# Side-chain preferences of a minibinder against a Faecalibacterium OmpR/PhoB-type domain

A tryptophan, set in a loop between two strands, is the most distinctive residue of the site examined here. The site belongs to an OmpR/PhoB-type domain-containing protein from Faecalibacterium, and the binder is a helical miniprotein of 64 residues. All structures and binding effects described below come from computation, not from measurement.

Target sequence: MQAKRLCAHGVQLELDCNRVWVDGREVNLTETEYKILRLLMQNPQRIFPVQTLYELVWNEPYYYVSNGTVMVHIRNLRTKIEEDPQSPRRICTVWGKGYHFANGGEDDHE

Starting binder sequence: SFEERLRREGSPFLYDAFSSFVSQAEEVPGDPELTRAIAENIAKELDEDERRVFEALVREFLAQ

Predicted starting complex, target first:
């Protein structure tokens, strides 16, 4: 098995297991938080509507009642990986469209 | 616009809540009963202060 990592904006994520580092420090994500982060980092620049994100991560049909579930998980993920969760730069919202990981795989801060 | 107001004055959680509401409302145009149900479901995740602001924004949105 080949160990591969995605690296972008100070975040390193292993593709095959729940191991994530932020600015070199390992962080503990729930499996759901990890799956969200992985999905977004695997597809930089792609905006994931809430319905699409829910169905890919939870493997269940989306219902409008599921929207709050995604929202809460994004908030919790931000508390763990953002430098400032009140000014998120890694897990971004595009108004009326959905979520994406920052602008591409480049790390402009370092 | 709603986006500009919430970006300037709201929390990221409230911003996401109303952004998600708008996105879902746009998928069911002409169905105010479902639109309100969507809003009520999102509001359950908000604290009292956030919910008050969110519900006011929903009323503005529906009033167009």
């Amino acid at each position: 098995m080949q160990a591969k990592r995605l690296c972008a904006h100070g975040v390193q994520l292993e593709l095959d297991c729940n191991r994530v580092w932020v600015d070199g420090r390992e962080v503990n994500l729930t499996e759901t938080e990890y799956k969200i982060l992985r999905l977004l980092m695997q597809n930089p620049q792609r905006i994931f509507p809430v319905q699409t994100l829910y169905e890919l991560v939870w493997n269940e049909p989306y219902y409008y009642v599921s929207n709050g579930t995604v929202m809460v998980h994004i908030r919790n993920l931000r508390t763990k990986i953002e430098e400032d969760p009140q000014s998120p730069r890694r897990i971004c919202t595009v108004w009326g469209k959905g979520y994406h990981f920052a602008n591409g795989g480049e790390d402009d801060h370092e | 616009s709603f986006e500009e107001r919430l970006r300037r004055e709201g929390s990221p959680f409230l911003y996401d809540a109303f952004s998600s509401f708008v996105s879902q409302a746009e998928e069911v145009p002409g169905d105010p009963e479902l639109t309100r149900a969507i809003a009520e479901n999102i509001a359950k995740e908000l604290d009292e202060d956030e919910r008050r602001v969110f519900e006011a924004l929903v009323r503005e949105f529906l009033a167009q």

In the starting model, the binder's first and second helices enclose that tryptophan, Trp95. The second also runs past target Met71 and Arg78, while the third lies against target Tyr64, Gly68 and Val72. Throughout, residues numbered below 50 are the binder's, and those from 50 upward are the target's. Each mutant is made from, and compared with, the best design so far, called the incumbent.

## Leucine 6 to alanine, phenylalanine 13 to valine, serine 19 to methionine

Predicted affinity decreases sharply with these swaps, and no reliable complex emerges. In the incumbent, Leu6 and Ser19 rest on Trp95, Ser19 hydrogen-bonds to the Gly96 backbone, and Phe13 covers Met71, Val72 and Arg75. Shrinking two hydrophobic side chains while removing a hydroxyl plausibly undermines both patches.

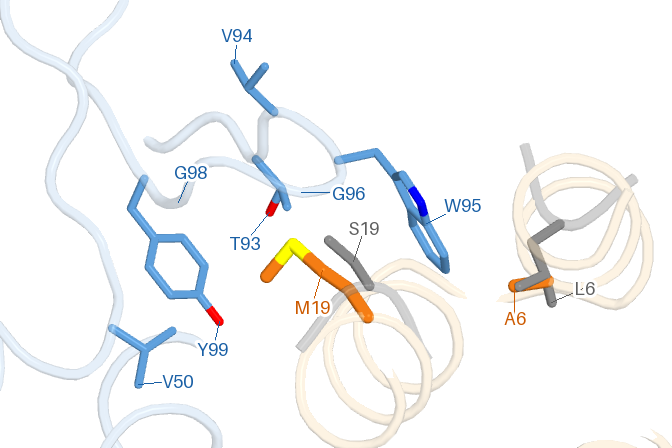
Serine 19 to methionine and leucine 6 to alanine near target Trp95 and Gly96, with old side chains gray, new ones orange and target residues blue. In every panel, a dashed line is a polar contact in that particular model; the text goes by what most predictions agree on, which may be fewer bonds.

## Serine 20 to asparagine

This mutant is expected to bind about as well as the incumbent, which is retained. Ser20 only grazes Val50 and Asn67, whereas the longer amide hydrogen-bonds to Asn67 and Tyr99. Binder Asn41 meanwhile loses its packing on Tyr64, which may offset the new bonds.

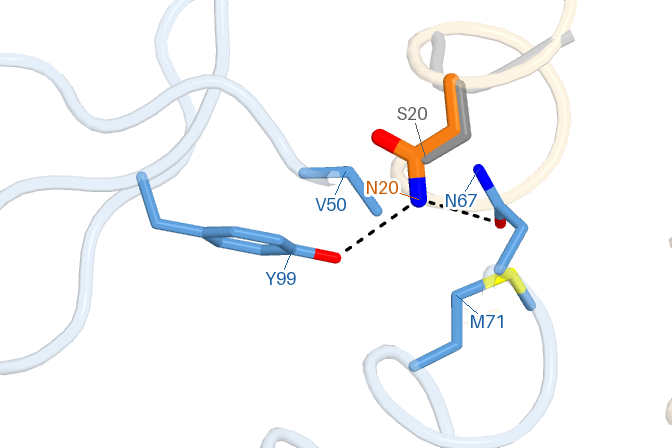
Serine 20 to asparagine, with target Val50, Asn67, Met71 and Tyr99.

## Aspartate 16 to serine, alanine 37 to lysine, glutamate 45 to asparagine

The result is expected to be a much weaker binder, and its placement is uncertain. Asp16 had formed a salt bridge with Arg78 and hydrogen bonds with Thr93 and Tyr99, a network that short, neutral serine could hardly reproduce. The other swaps disturb packing on Tyr64, Gly68 and Val72, so the cause cannot be isolated.

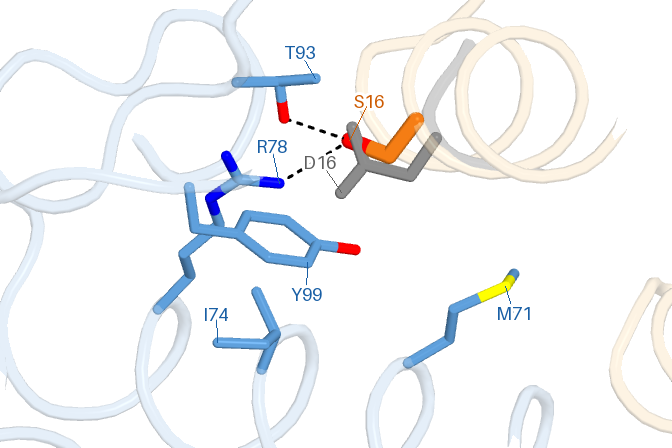
Aspartate 16 to serine, with target Arg78, Thr93 and Tyr99.

## Glutamine 24 to arginine, glutamate 45 to glutamine, leucine 46 to histidine

Predicted affinity falls steeply, leaving no dependable pose. Arginine may be unable to replace the hydrogen bonds from Gln24 to Tyr62 and Asn67. Glutamine preserves the size of Glu45, which lies on Gly68 and Val72. Leu46, in a loop, has no persistent target contact, so any harm there might act through the binder's fold.

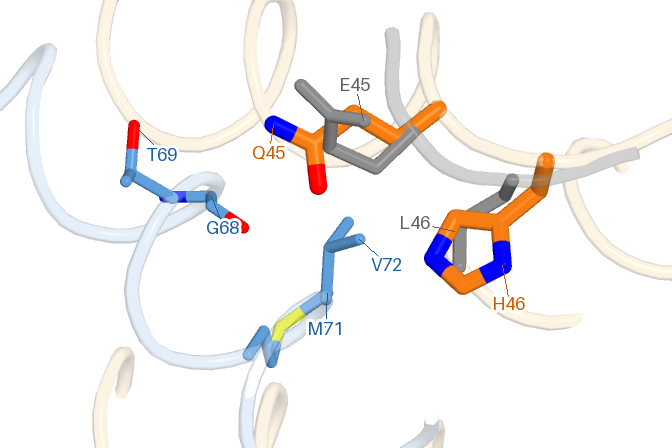
Glutamate 45 to glutamine and leucine 46 to histidine, laid onto the earlier design's pose beside target Gly68 and Val72.

## Tyrosine 15 to histidine, aspartate 16 to asparagine, isoleucine 38 to threonine

Together these give a far weaker predicted binder that cannot be placed with confidence. Asparagine keeps the shape of Asp16 but lacks the charge that pairs with Arg78. Tyr15, on Thr93 and Trp95, and Ile38, on Tyr64, both become smaller and more polar, which could also contribute.

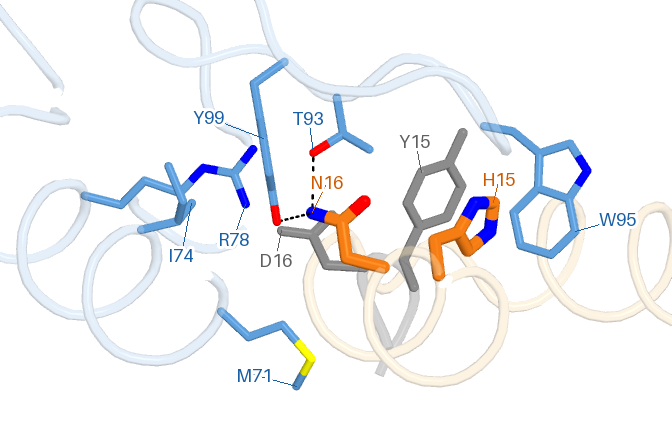
Aspartate 16 to asparagine and tyrosine 15 to histidine, with target Arg78, Thr93, Trp95 and Tyr99.

## Leucine 6 to valine, phenylalanine 13 to leucine, alanine 37 to serine

Predicted affinity decreases. Val6 hardly reaches Trp95, Leu13 keeps Met71 and Arg75 but misses Val72, and Ser37 gives up Tyr64 for a glancing contact with Val65. Asn41 also leaves Tyr64. New packing by Gln24 on Tyr64 and Glu45 on Met71 apparently cannot compensate for the thinner hydrophobic coverage.

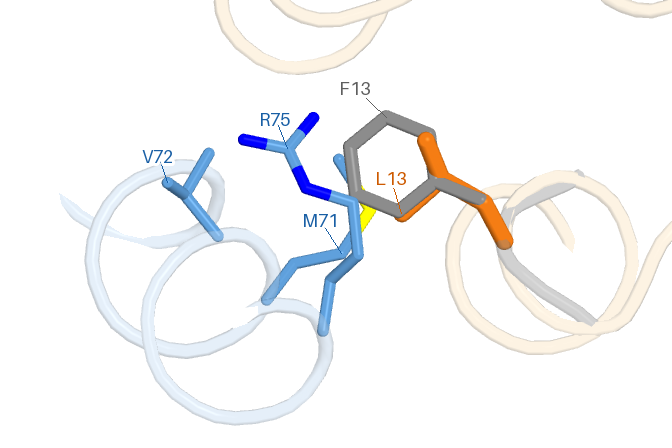
Phenylalanine 13 to leucine, with target Met71, Val72 and Arg75.

## Tyrosine 15 to valine, aspartate 16 to methionine, isoleucine 38 to glutamate

This combination is expected to be a weaker binder. Met16 trades the salt bridge and hydrogen bonds for packing on Met71, Ile74, Arg75, Arg78 and Tyr99, while Val15 keeps Trp95 but loses Thr93. Glu38 stays on Tyr64 and hydrogen-bonds to Asn67, and Arg7 bonds to the Thr93 backbone. The survival of a pose suggests that nonpolar packing can partly substitute for the aspartate.

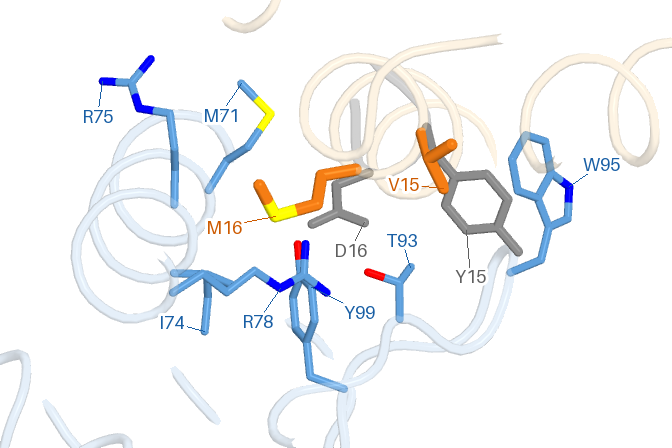
Aspartate 16 to methionine and tyrosine 15 to valine, with target Met71, Ile74, Arg78, Trp95 and Tyr99.

## Proline 12 to glutamine, asparagine 41 to serine, glutamate 45 to valine

Predicted affinity increases, and this mutant becomes the incumbent. Gln12 retains the proline's contacts with Gln86 and Pro88, reaches Arg78, and forms a backbone hydrogen bond to Gln86. Ser41 leaves Val65 but stays on Tyr64 and bonds to its backbone. Val45 covers Gly68 and Val72 as glutamate did, probably suiting that nonpolar surface better. Asp16 loses its bond to Tyr99. No single swap can be credited with the gain.

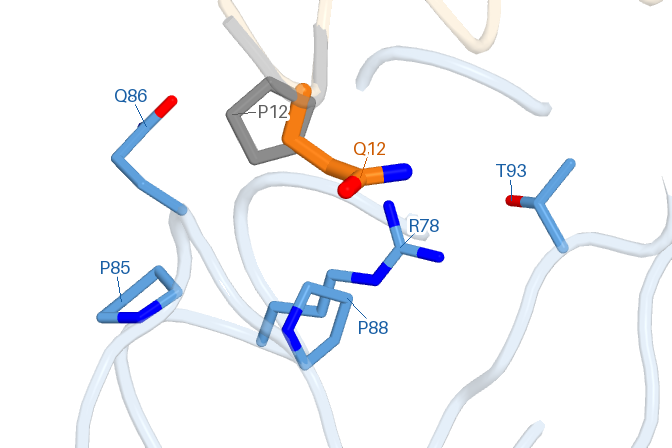
Proline 12 to glutamine, with target Arg78, Gln86 and Pro88.

## Isoleucine 42 to phenylalanine

The mutant is expected to be a much stronger binder and takes over as incumbent. Both side chains pack on Asn67 and Met71, so the inference is that the broad ring fills this space better. Asp16 now touches Met71 and recovers its bond to Tyr99, and Ser41 bonds to Asn67. In exchange, Ala17 loses its packing on Met71, and Ser20 a bond to Asn67.

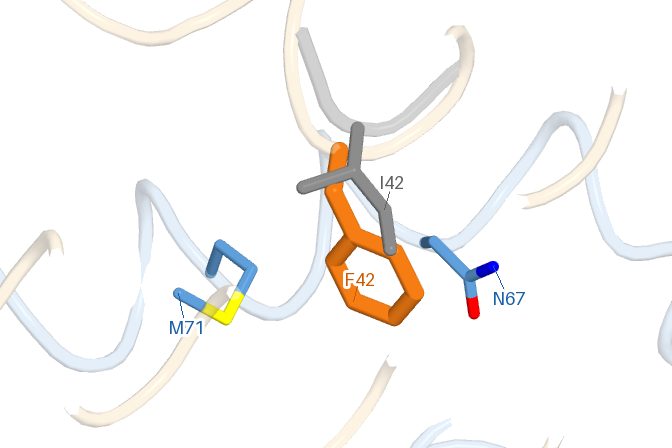
Isoleucine 42 to phenylalanine, with target Asn67 and Met71.

## Phenylalanine 13 to leucine, serine 19 to isoleucine, alanine 37 to tyrosine

A large decrease in predicted affinity follows. Leu13 again misses Val72, while Tyr37 stays on Tyr64. Ile19 packs on Thr93 and Trp95 but forfeits the bond to Gly96. Phe2 and Leu6 come away from Trp95, perhaps displaced by the branched side chain, and Lys44 loses a bond to the Val65 backbone.

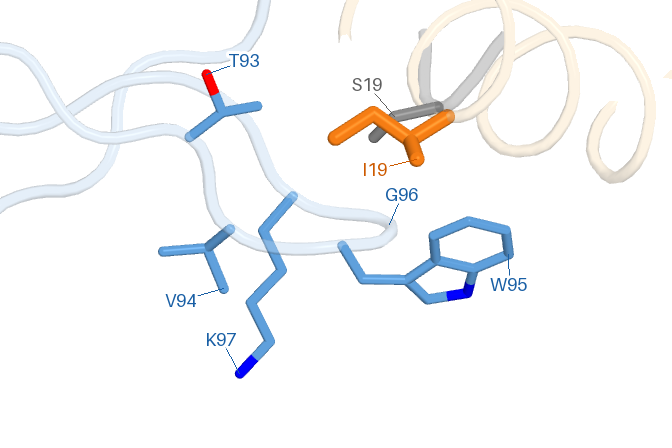
Serine 19 to isoleucine, with target Thr93, Trp95 and Gly96.

## Serine 23 to alanine, leucine 34 to lysine, phenylalanine 42 to isoleucine

This mutant is expected to be a far weaker binder. Ala23 touches Gly96 without the serine's hydrogen bond, and Lys34 abandons Tyr64. Ile42 still meets Asn67 and Met71, but Asp16 loses Met71 and its bond to Tyr99 as Ala17 returns to Met71. Undoing the favorable phenylalanine swap probably explains much of the decline.

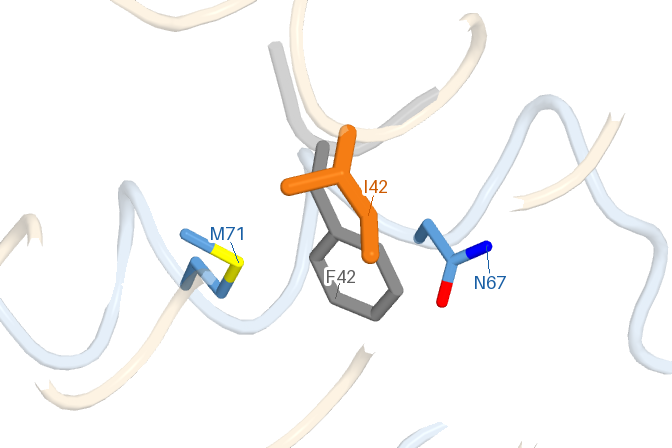
Phenylalanine 42 to isoleucine, with target Asn67 and Met71.

## Phenylalanine 13 to glutamine, glutamate 27 to glutamine, valine 45 to leucine

Here predicted affinity decreases. Gln13 hydrogen-bonds to Gln86 and vacates Met71, Val72 and Arg75, probably a poor exchange. Leu45 keeps Val72 but shifts from Gly68 to Met71, and Ala37 slips off Tyr64. Position 27 makes no lasting target contact in either form.

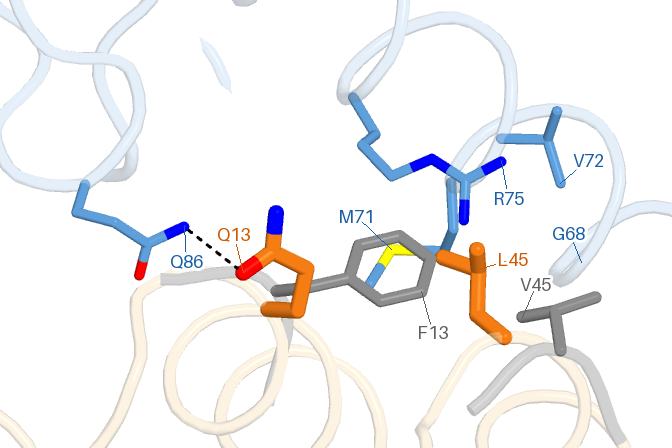
Valine 45 to leucine and phenylalanine 13 to glutamine, with target Gly68, Met71, Val72, Arg75 and Gln86.

## Alanine 17 to glycine

Predicted affinity is essentially unchanged, and the incumbent stands. Both residues merely brush Met71, so the methyl group seems dispensable. Packing of Asp16 on Thr93 and Ala37 on Tyr64 lapses without evident cost, as does the bond from Lys44 to Val65.

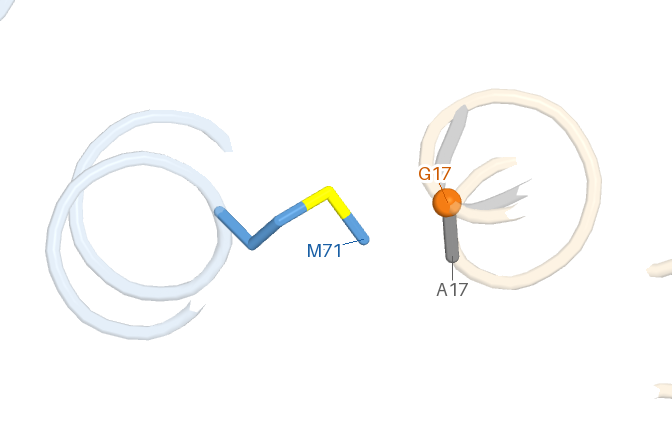
Alanine 17 to glycine, with target Met71.

## Alanine 37 to arginine

The arginine mutant is expected to be neither stronger nor weaker, and is not carried forward. It packs on Tyr64 as alanine does, suggesting that this position has room for a long, charged side chain but little use for it.

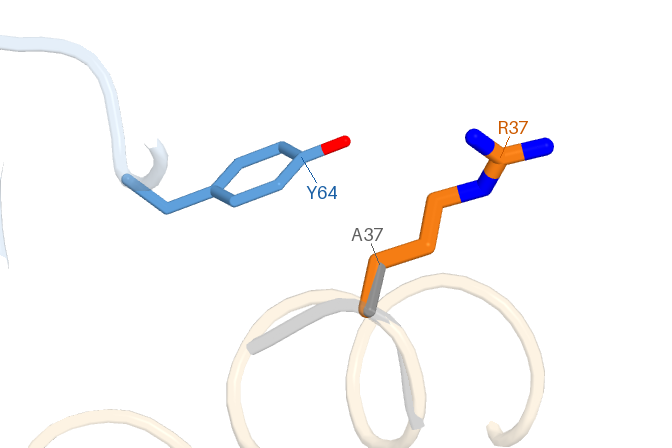
Alanine 37 to arginine, with target Tyr64.

## Phenylalanine 13 to methionine, alanine 17 to lysine, leucine 34 to isoleucine

Predicted affinity drops heavily, and no trustworthy pose remains. Met13 removes the ring from Met71, Val72 and Arg75, while Lys17 may crowd Met71, which alanine only skimmed. Ile34 alters a contact with Tyr64. Without a pose, these explanations are tentative.

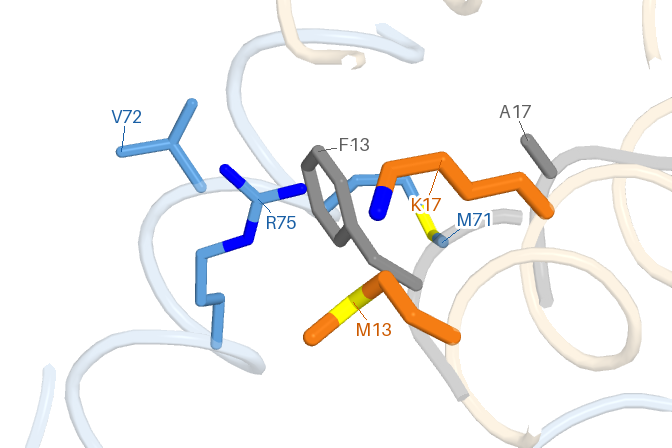
Phenylalanine 13 to methionine and alanine 17 to lysine, with target Met71, Val72 and Arg75.

## Glutamate 9 to alanine, serine 20 to asparagine, leucine 34 to arginine

This mutant is expected to be a stronger binder and replaces the incumbent. Asn20 packs on Val50, which serine scarcely touched, and hydrogen-bonds to Tyr99. Position 9 has no steady target contact before or after, Arg34 only grazes the Tyr64 that leucine packed against, and Ser41 and Lys44 lose their bonds to the target backbone. Because Asn20 alone was neutral in the starting design, the contacts do not fully explain the gain.

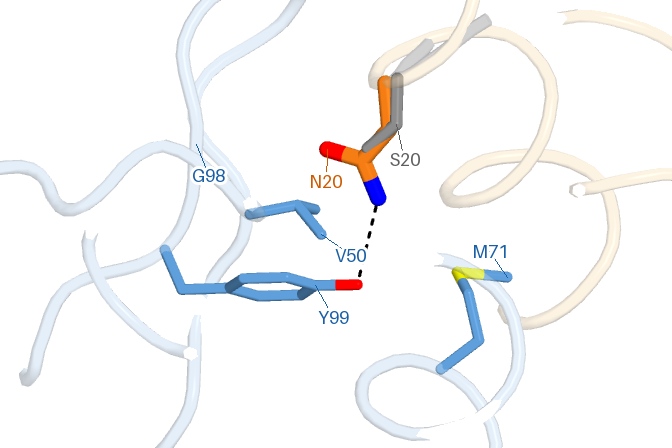
Serine 20 to asparagine, with target Val50 and Tyr99.

## What the target asks of a binder

The last mutant is the best overall, with a confidently modelled interface and much higher predicted affinity than the start. It carries Ala9, Gln12, Asn20, Arg34, Ser41, Phe42 and Val45.

Final binder sequence: SFEERLRRAGSQFLYDAFSNFVSQAEEVPGDPERTRAIAESFAKVLDEDERRVFEALVREFLAQ

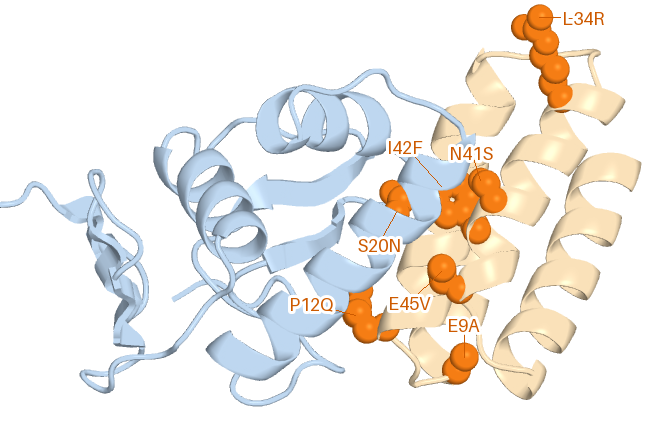
The final complex, with the target pale blue, the binder pale orange and side chains that differ from the start as orange spheres.

The predictions favor aromatic rings around target Met71. Binder Phe42, against Asn67 and Met71, is the only improvement traced to a single swap. Phe13 spans Met71, Val72 and Arg75, and every mutant replacing it fares worse, though always with other swaps present. Small, nonpolar Val45 appears to suit Gly68 and Val72, while Ile38 and Ser41 rest on Tyr64.

Around target Trp95, the models favor bulky nonpolar packing from Phe2, Leu6, Tyr15 and Phe18, with small serines at 19 and 23 bonding to the Gly96 backbone. They also favor a carboxylate at 16 for Arg78, Thr93 and Tyr99. Amide-bearing residues complete the interface: Gln12 at Gln86, Asn20 at Tyr99, and Gln24 at Tyr62 and Asn67.

Position 37 tolerates arginine and position 17 glycine, without predicted benefit. The predictions argue against returning position 42 to isoleucine and, on the less certain evidence of combined swaps, against shrinking Leu6 or Tyr15, replacing Phe13, neutralizing Asp16, or adding bulk at 17 or 19.